# Exploring the interface of a minibinder against a DUF5858 protein

The starting design was a 92-residue minibinder with three helices, and its target was a DUF5858 domain-containing protein from Sulfolobaceae, possibly just one domain of it. All structures and binding effects described here were computed, and it would take experiments to confirm them.

Target sequence: MSELEVSLRKMKSKGDKESVLQFLREIMKLIPPSDDFGISLSKKGVHEYVLDRNGVVVISLSEDEFLPFFSANHKRIELDKIPDDVLRDIKVNWKNILDQLRDYALEYSKLDKKYLKVADEINGVLFENL

Starting design: NPMTAEELEEKAEELIEKIEELTERVKEKAKEAGEEISIKGSELYHVFPVLLKHFDEKYAEVKSEKELIKLLEGRIKALEELIEAYEELLAQ

This is the structural model for those sequences.
């Protein structure tokens, strides 16, 4: 049983903060070395939480009260600073998160064929844990 | 002269192409300048699609030409701010 699958099963059974963070850490180990892609974890109002190989980026949108225009801010946060409602979304949406990771690994396998094996591992985890 | 919706769309396309070019330049700089530039660059790469998605959501709610022009102008300003962030990163 892969470390990814062990972490998923523990998150589903315990569901505490540490089990969710360990699931994210196992995902981060599998993210290819490309900074172009991020995995959307959750959107909470004007905040979107994106996981990449270096952790979590919070992207915050705001509008000027005088004109309808956007301002986008970004901040990298430590994993232990992820809000509880986002942790809950990760637990609920784990399949979508793994789908994004698999698709990313398949795309990157065009550059490094070892990521075909990563995609196969993720498919196995998805199949065994439906 | 105020810009037409079509002119604002064309300007946005130019800015989007510029951001795509700046992304490639940041990636090249990251190969030589190391992990800090790579990490900061990735934050900007994530901002771009989130910004475009937000615009699309707002665009679907537009009910008048006046609202459309203001929304398109807001997108221009946001894209210009993102370009400034890219250029600041490249200047480091």
């Amino acid at each position: 049983m892969s470390e990814l699958e062990v972490s998923l099963r523990k998150m589903k059974s315990k569901g505490d903060k540490e089990s969710v963070l360990q699931f994210l850490r196992e995902i981060m180990k599998l993210i290819p070395p490309s900074d172009d892609f991020g995995i959307s974890l959750s959107k909470k109002g004007v905040h979107e939480y994106v996981l990449d190989r270096n952790g979590v980026v919070v992207i915050s949108l705001s509008e000027d009260e005088f004109l309808p225009f956007f301002s986008a801010n970004h901040k990298r946060i430590e994993l232990d600073k992820i809000p509880d409602d986002v942790l809950r979304d990760i637990k609920v949406n784990w399949k979508n998160i793994l789908d994004q990771l698999r698709d990313y690994a398949l795309e990157y396998s065009k550059l490094d064929k070892k990521y075909l094996k990563v995609a196969d591992e993720i498919n196995g985890v998805l199949f065994e844990n439906l | 002269n105020p810009m037409t919706a079509e002119e604002l769309e064309e300007k946005a396309e130019e800015l989007i192409e510029k951001i795509e070019e700046l992304t490639e330049r940041v990636k090249e700089k990251a190969k030589e300048a190391g992990e800090e530039i790579s990490i900061k660059g990735s934050e900007l790469y994530h901002v771009f699609p989130v910004l475009l998605k937000h615009f699309d959501e707002k665009y679907a709610e537009v009910k008048s030409e006046k609202e459309l022009i203001k929304l398109l102008e807001g997108r221009i300003k946001a894209l210009e701010e993102l370009i400034e962030a890219y250029e600041e990163l490249l200047a480091q």

Helix 2 supplied most of the interface, lying across target strands that carried Val50, Val57, Ile59 and Leu61 and forming salt bridges to the target's Lys43, Glu48 and Arg76. Helix 1 reached an acidic target loop containing Asp35 and Asp36, while helix 3 rested against another loop at Pro68, Phe69 and Phe70.

Each round made one replacement in the parent sequence, meaning the best design so far, and was judged against it.

## Round 1: H46W

Binder His46, on helix 2, lay against the target's Val50, Asp52 and Val57 and hydrogen-bonded to Asp52. Replacing it with tryptophan was strongly disfavored by the calculation.

The variant could not be placed reliably on the target, so its contacts were unknown. The larger ring may have been unable to fit this site while preserving the hydrogen bond.

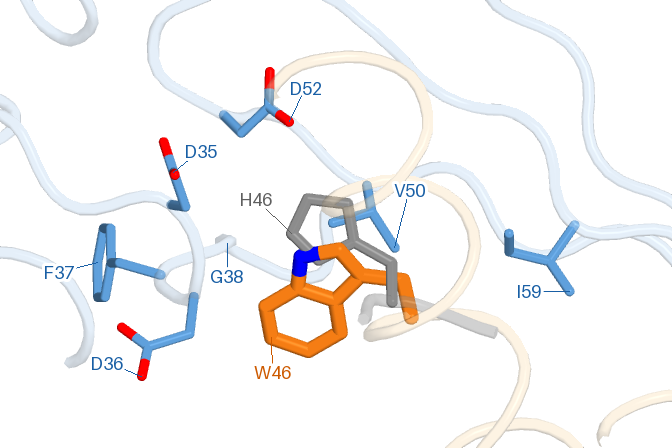
H46W, with the old side chain in gray, the new one in orange and target residues, including Phe37, Val50 and Asp52, in blue. In every panel, a dashed line is a polar contact in that particular model; the discussion ignores those that don't recur across predictions.

## Round 2: T23H

Thr23, on binder helix 1, had no consistent contact with the target. With histidine in its place, predicted affinity increased sharply, and T23H became part of the parent sequence.

His23 rested against target Asp35 and hydrogen-bonded to Asp36, suggesting that the longer polar side chain bridged a gap to the acidic loop. Elsewhere, binder Lys27 gained contact with Asp35 and binder Glu81 formed a hydrogen bond to target Ser71. These gains apparently outweighed the loss of hydrogen bonds from helix 2 to target His74 and Arg76, and the approach of binder Glu24 to the similarly charged Asp36.

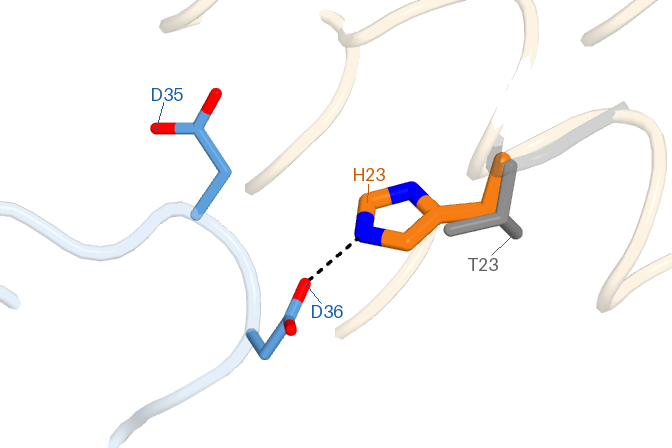
T23H beside target Asp35 and Asp36.

## Round 3: A78Y

On helix 3, binder Ala78 sat against target Phe70. Exchanging it for tyrosine decreased predicted affinity.

The tyrosine touched both Phe70 and Ser71 of the target, but a backbone hydrogen bond between binder Gly74 and target Pro68 disappeared, as did contacts with target Phe69 and His74. The bulky ring probably changed how the helix settled against the loop.

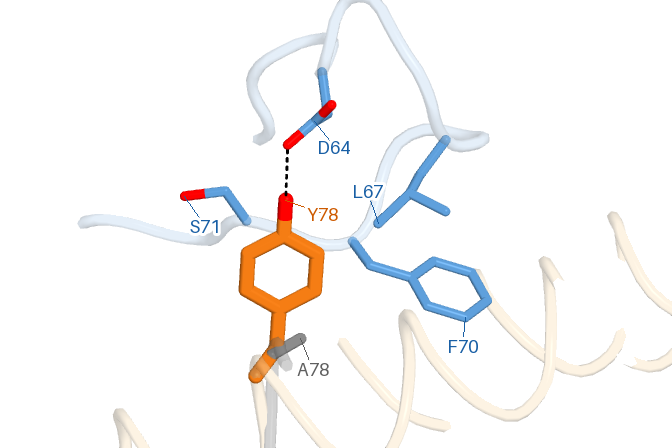
A78Y with target Asp64, Leu67, Phe70 and Ser71.

## Round 4: K27I

Lys27, on binder helix 1, touched target Asp35 and formed a salt bridge with Asp36. The calculation disfavored an isoleucine here.

Ile27 only grazed Asp35, and the neighboring binder His23 lost its hydrogen bond to Asp36. A long, positive side chain seemed to suit this loop, both by pairing with its charge and perhaps by keeping the histidine within reach.

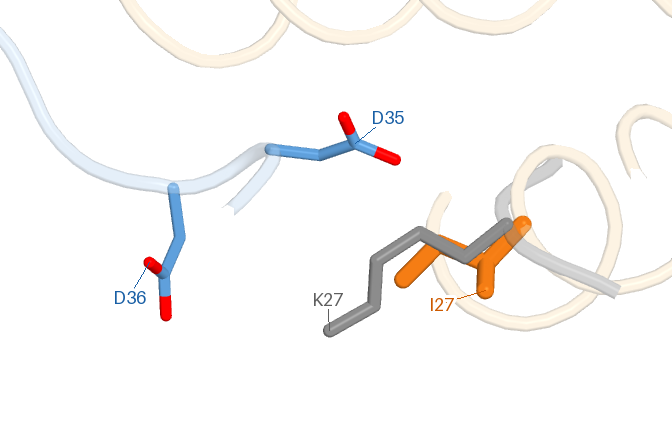
K27I next to target Asp35 and Asp36.

## Round 5: I39F

Binder Ile39, near the start of helix 2 and in contact with target Asn54, was changed to phenylalanine. A large decrease in predicted affinity followed.

The ring retained Asn54 and also reached target Arg76, while binder Lys27 lost contact with target Asp35. An aromatic group may have fitted poorly at this polar edge, although the contacts did not explain the size of the drop.

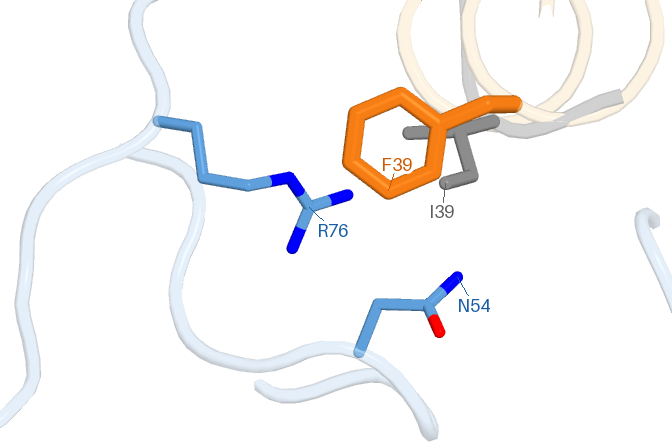
I39F with target Asn54 and Arg76.

## Round 6: Y45A

In the parent sequence, Tyr45 of helix 2 leaned on target Asp36. When it was trimmed to alanine, predicted affinity decreased.

Ala45 made only glancing contact with Asp35 and Asp36, and binder His23 and Lys27 no longer lay snugly against Asp35. The tyrosine likely helped hold the acidic loop against helix 1, so removing it affected more than its own contact.

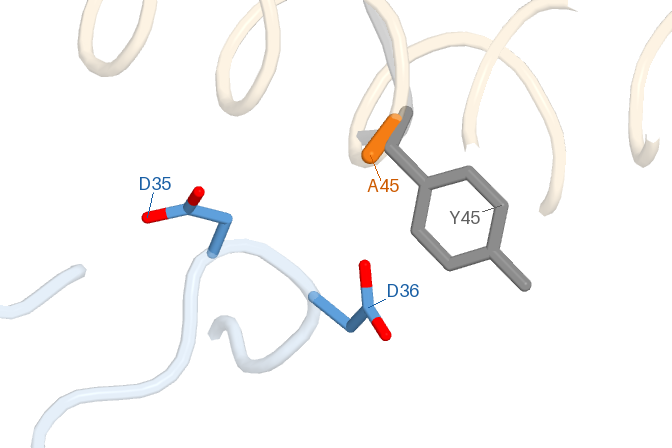
Y45A alongside target Asp35 and Asp36.

## Round 7: K77Y

Lys77, on binder helix 3, lay against target Phe69 and was replaced by tyrosine. Predicted affinity stayed about the same, and the parent sequence kept its lysine.

Tyr77 also met Phe69, while binder Glu43 lost contact with target His74. The hydrocarbon stretch of lysine and an aromatic ring apparently served about equally well beside the phenylalanine.

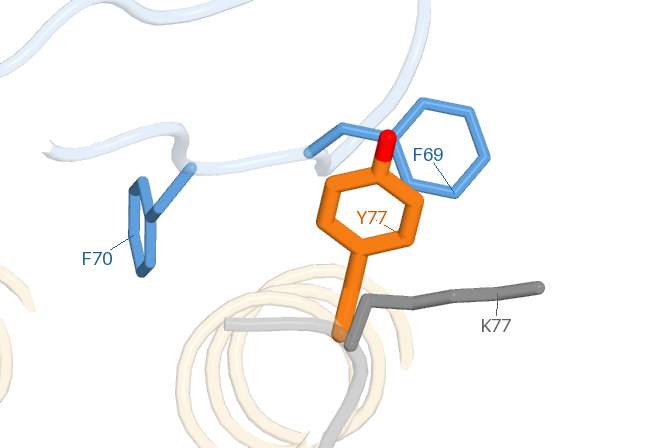
K77Y near target Phe69 and Phe70.

## Round 8: L51I

Binder Leu51, on helix 2, only brushed target Phe70. Its isomer isoleucine was favored by the calculation, so L51I joined T23H in the parent sequence.

Ile51 nestled against target Phe70 and Ala72. Branching closer to the backbone probably matched this nonpolar patch better, with no added bulk. There was a trade: binder Phe55 and Leu71 lost contact with Phe70, and the backbone hydrogen bond from binder Gly74 to target Pro68 was lost.

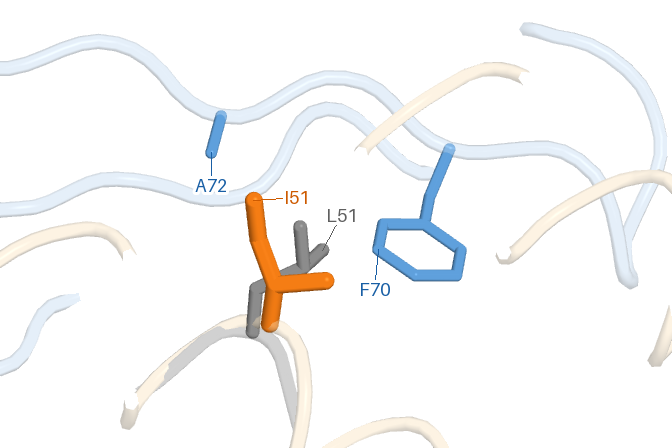
L51I with target Phe70 and Ala72.

## Round 9: A78Y

With Ile51 in place, binder Ala78 on helix 3 still touched target Phe70, and tyrosine was tried in this new setting. The replacement was disfavored by the calculation.

Tyr78 reached the target's Leu61, Phe70, Ser71 and Ala72 and hydrogen-bonded to the backbone of Ser62, but binder Ile51 lost its contact with Phe70. In both settings, the tyrosine seemed to gain its contacts at the expense of more useful ones.

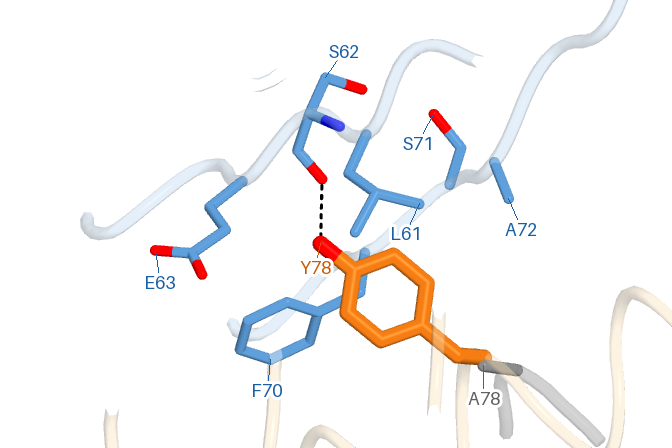
A78Y among target Leu61, Ser62, Phe70, Ser71 and Ala72.

## Round 10: H46F

Phenylalanine took the place of binder His46, the helix 2 residue that touched target Val50 and Val57 and hydrogen-bonded to Asp52. Predicted affinity decreased.

Phe46 kept those neighbors and added target Phe37 and Gly38, but its ring could not hydrogen-bond to Asp52. Covering a carboxylate without giving it a polar partner is usually costly. Together with the tryptophan result, this suggested that the site preferred a ring that was both compact and polar.

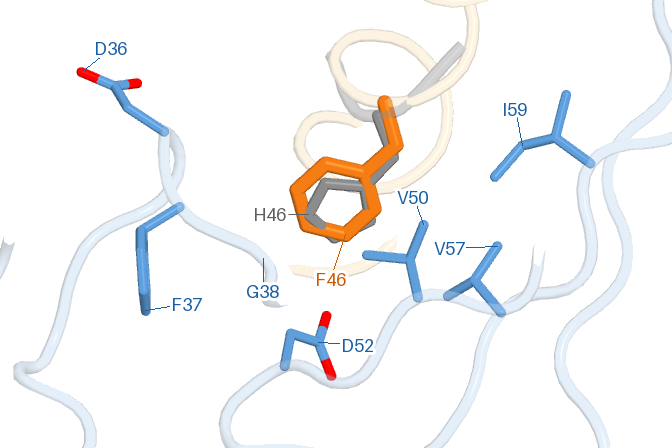
H46F with target residues including Phe37, Gly38, Val50, Asp52 and Val57.

## Round 11: S42A

Ser42, on binder helix 2, rested against target Asp35. The calculation neither favored nor disfavored alanine, and the replacement was not carried forward.

Ala42 preserved the contact with Asp35, so the serine hydroxyl appeared to contribute little in this parent sequence.

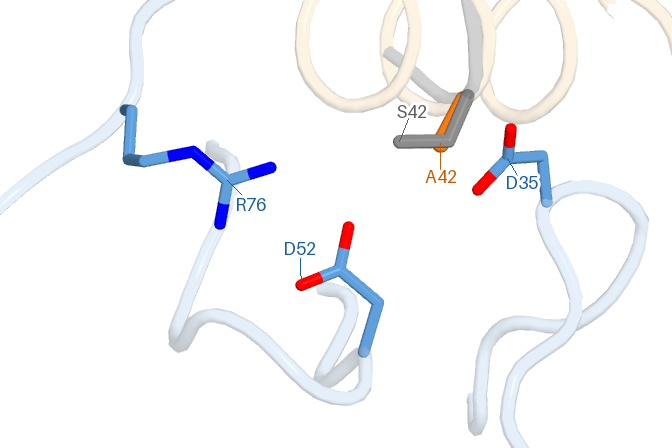
S42A near target Asp35, Asp52 and Arg76.

## Round 12: V50P

The binder's Val50, within helix 2, sat against target Glu48, Ile59 and Leu61. With proline at this position, predicted affinity decreased steeply.

Of those partners, Pro50 retained only Ile59. Proline also lacks the backbone NH needed for a regular helical hydrogen bond, so the penalty plausibly combined poorer coverage of the strands with strain in the main interface helix.

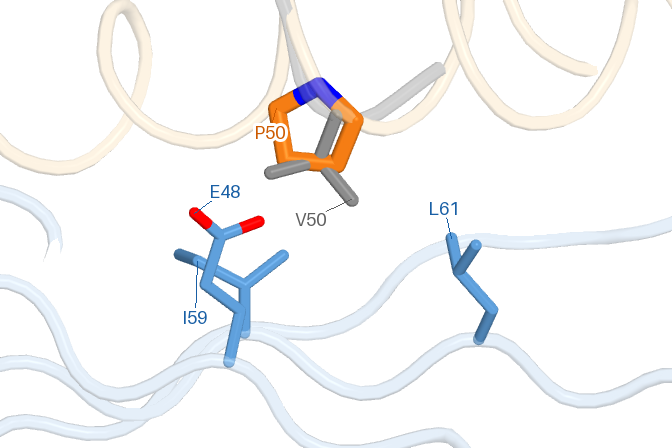
V50P with target Glu48, Ile59 and Leu61.

## Round 13: L71W

Binder Leu71, on helix 3, by now made only light contact with target Pro68. The calculation strongly disfavored changing it to tryptophan.

Trp71 found no lasting partner on the target. Losing so faint a contact hardly explained the result, though the large ring might have disturbed the binder's own packing.

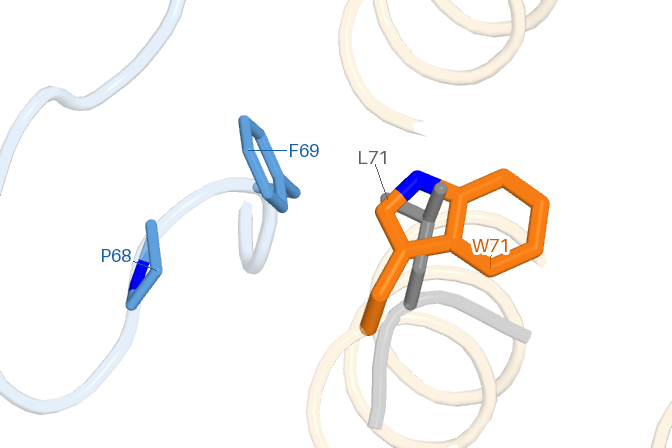
L71W with target Pro68 and Phe69.

## Round 14: K53R

Lys53, on binder helix 2, was only marginally in touch with target Lys43 and Glu48. Arginine left predicted affinity essentially unchanged and was not adopted.

Arg53 did form a salt bridge with Glu48. Such pairs must compete with water, which may be why this one brought no clear benefit.

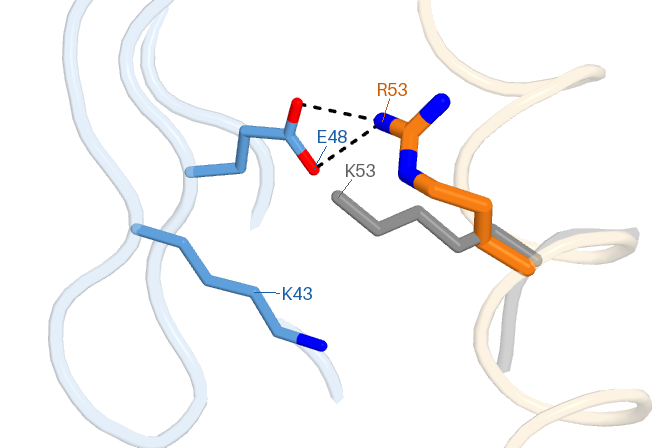
K53R beside target Lys43 and Glu48.

## Round 15: E32I

Binder Glu32, on helix 1, had no stable contact with the target and was replaced by isoleucine. There was no appreciable change in predicted affinity, and the parent sequence stayed as it was.

Ile32 also remained clear of the target, consistent with a position that had little influence on the interface.

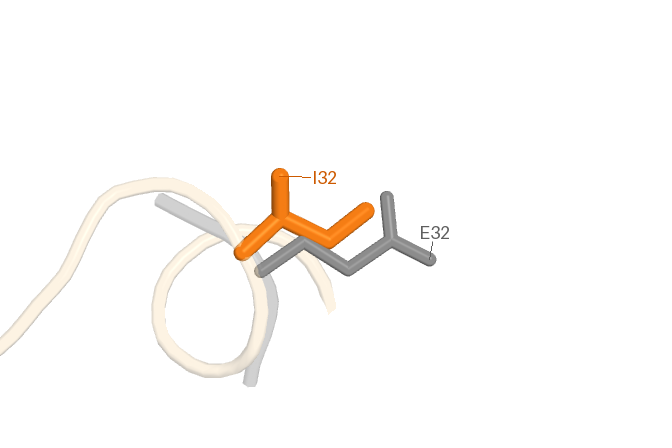
E32I, with no target residue close enough to be drawn.

## Round 16: E67V

Glu67, on binder helix 3, made no persistent contact with the target. Valine in its place decreased predicted affinity.

Val67 did not engage the target either, so the contacts offered no explanation. Valine's lower tendency to form helices, or the loss of a charge, may have affected the binder itself.

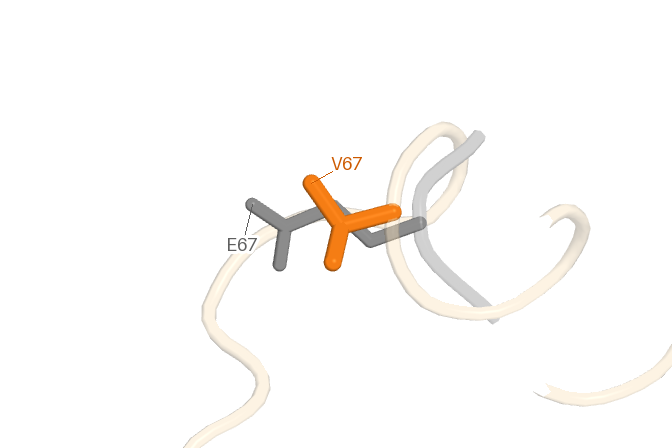
E67V, with no target residue near enough to show.

## The final design

The best design carried T23H+L51I. Its predicted affinity was far higher than that of the starting design, and its interface was modelled with confidence.

Final sequence: NPMTAEELEEKAEELIEKIEELHERVKEKAKEAGEEISIKGSELYHVFPVILKHFDEKYAEVKSEKELIKLLEGRIKALEELIEAYEELLAQ

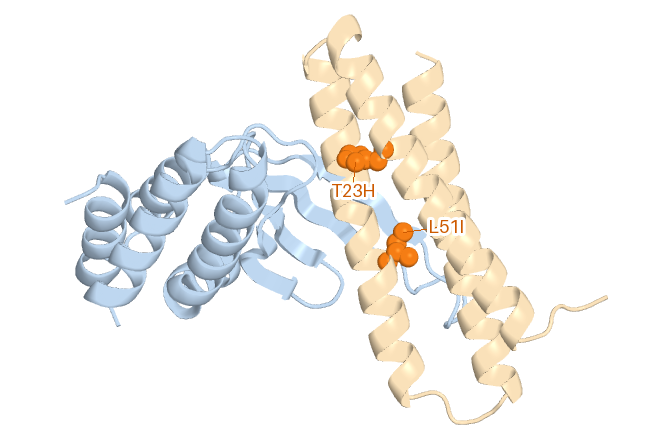
The final complex, with the target in pale blue, the binder in pale orange and the side chains that differ from the start as orange spheres.

## What this target wants from a binder

At the target's Asp35 and Asp36, the predictions favored a cluster of binder residues: hydrogen-bonding His23, positively charged Lys27 and the large ring of Tyr45. Along the strands, they favored compact, polar His46 facing target Asp52, and branched aliphatic side chains at binder positions 39, 50 and 51, with Ile51 fitted against target Phe70 and Ala72. Binder position 78 did better with a small alanine beside Phe70, while positions 32, 42, 53 and 77 tolerated the alternatives tried.

The calculations argued against the larger aromatics tested at binder positions 39, 46, 71 and 78, even where they added contacts. They also disfavored proline within helix 2, trading Lys27 or Glu67 for a branched nonpolar residue, and trimming Tyr45 to alanine.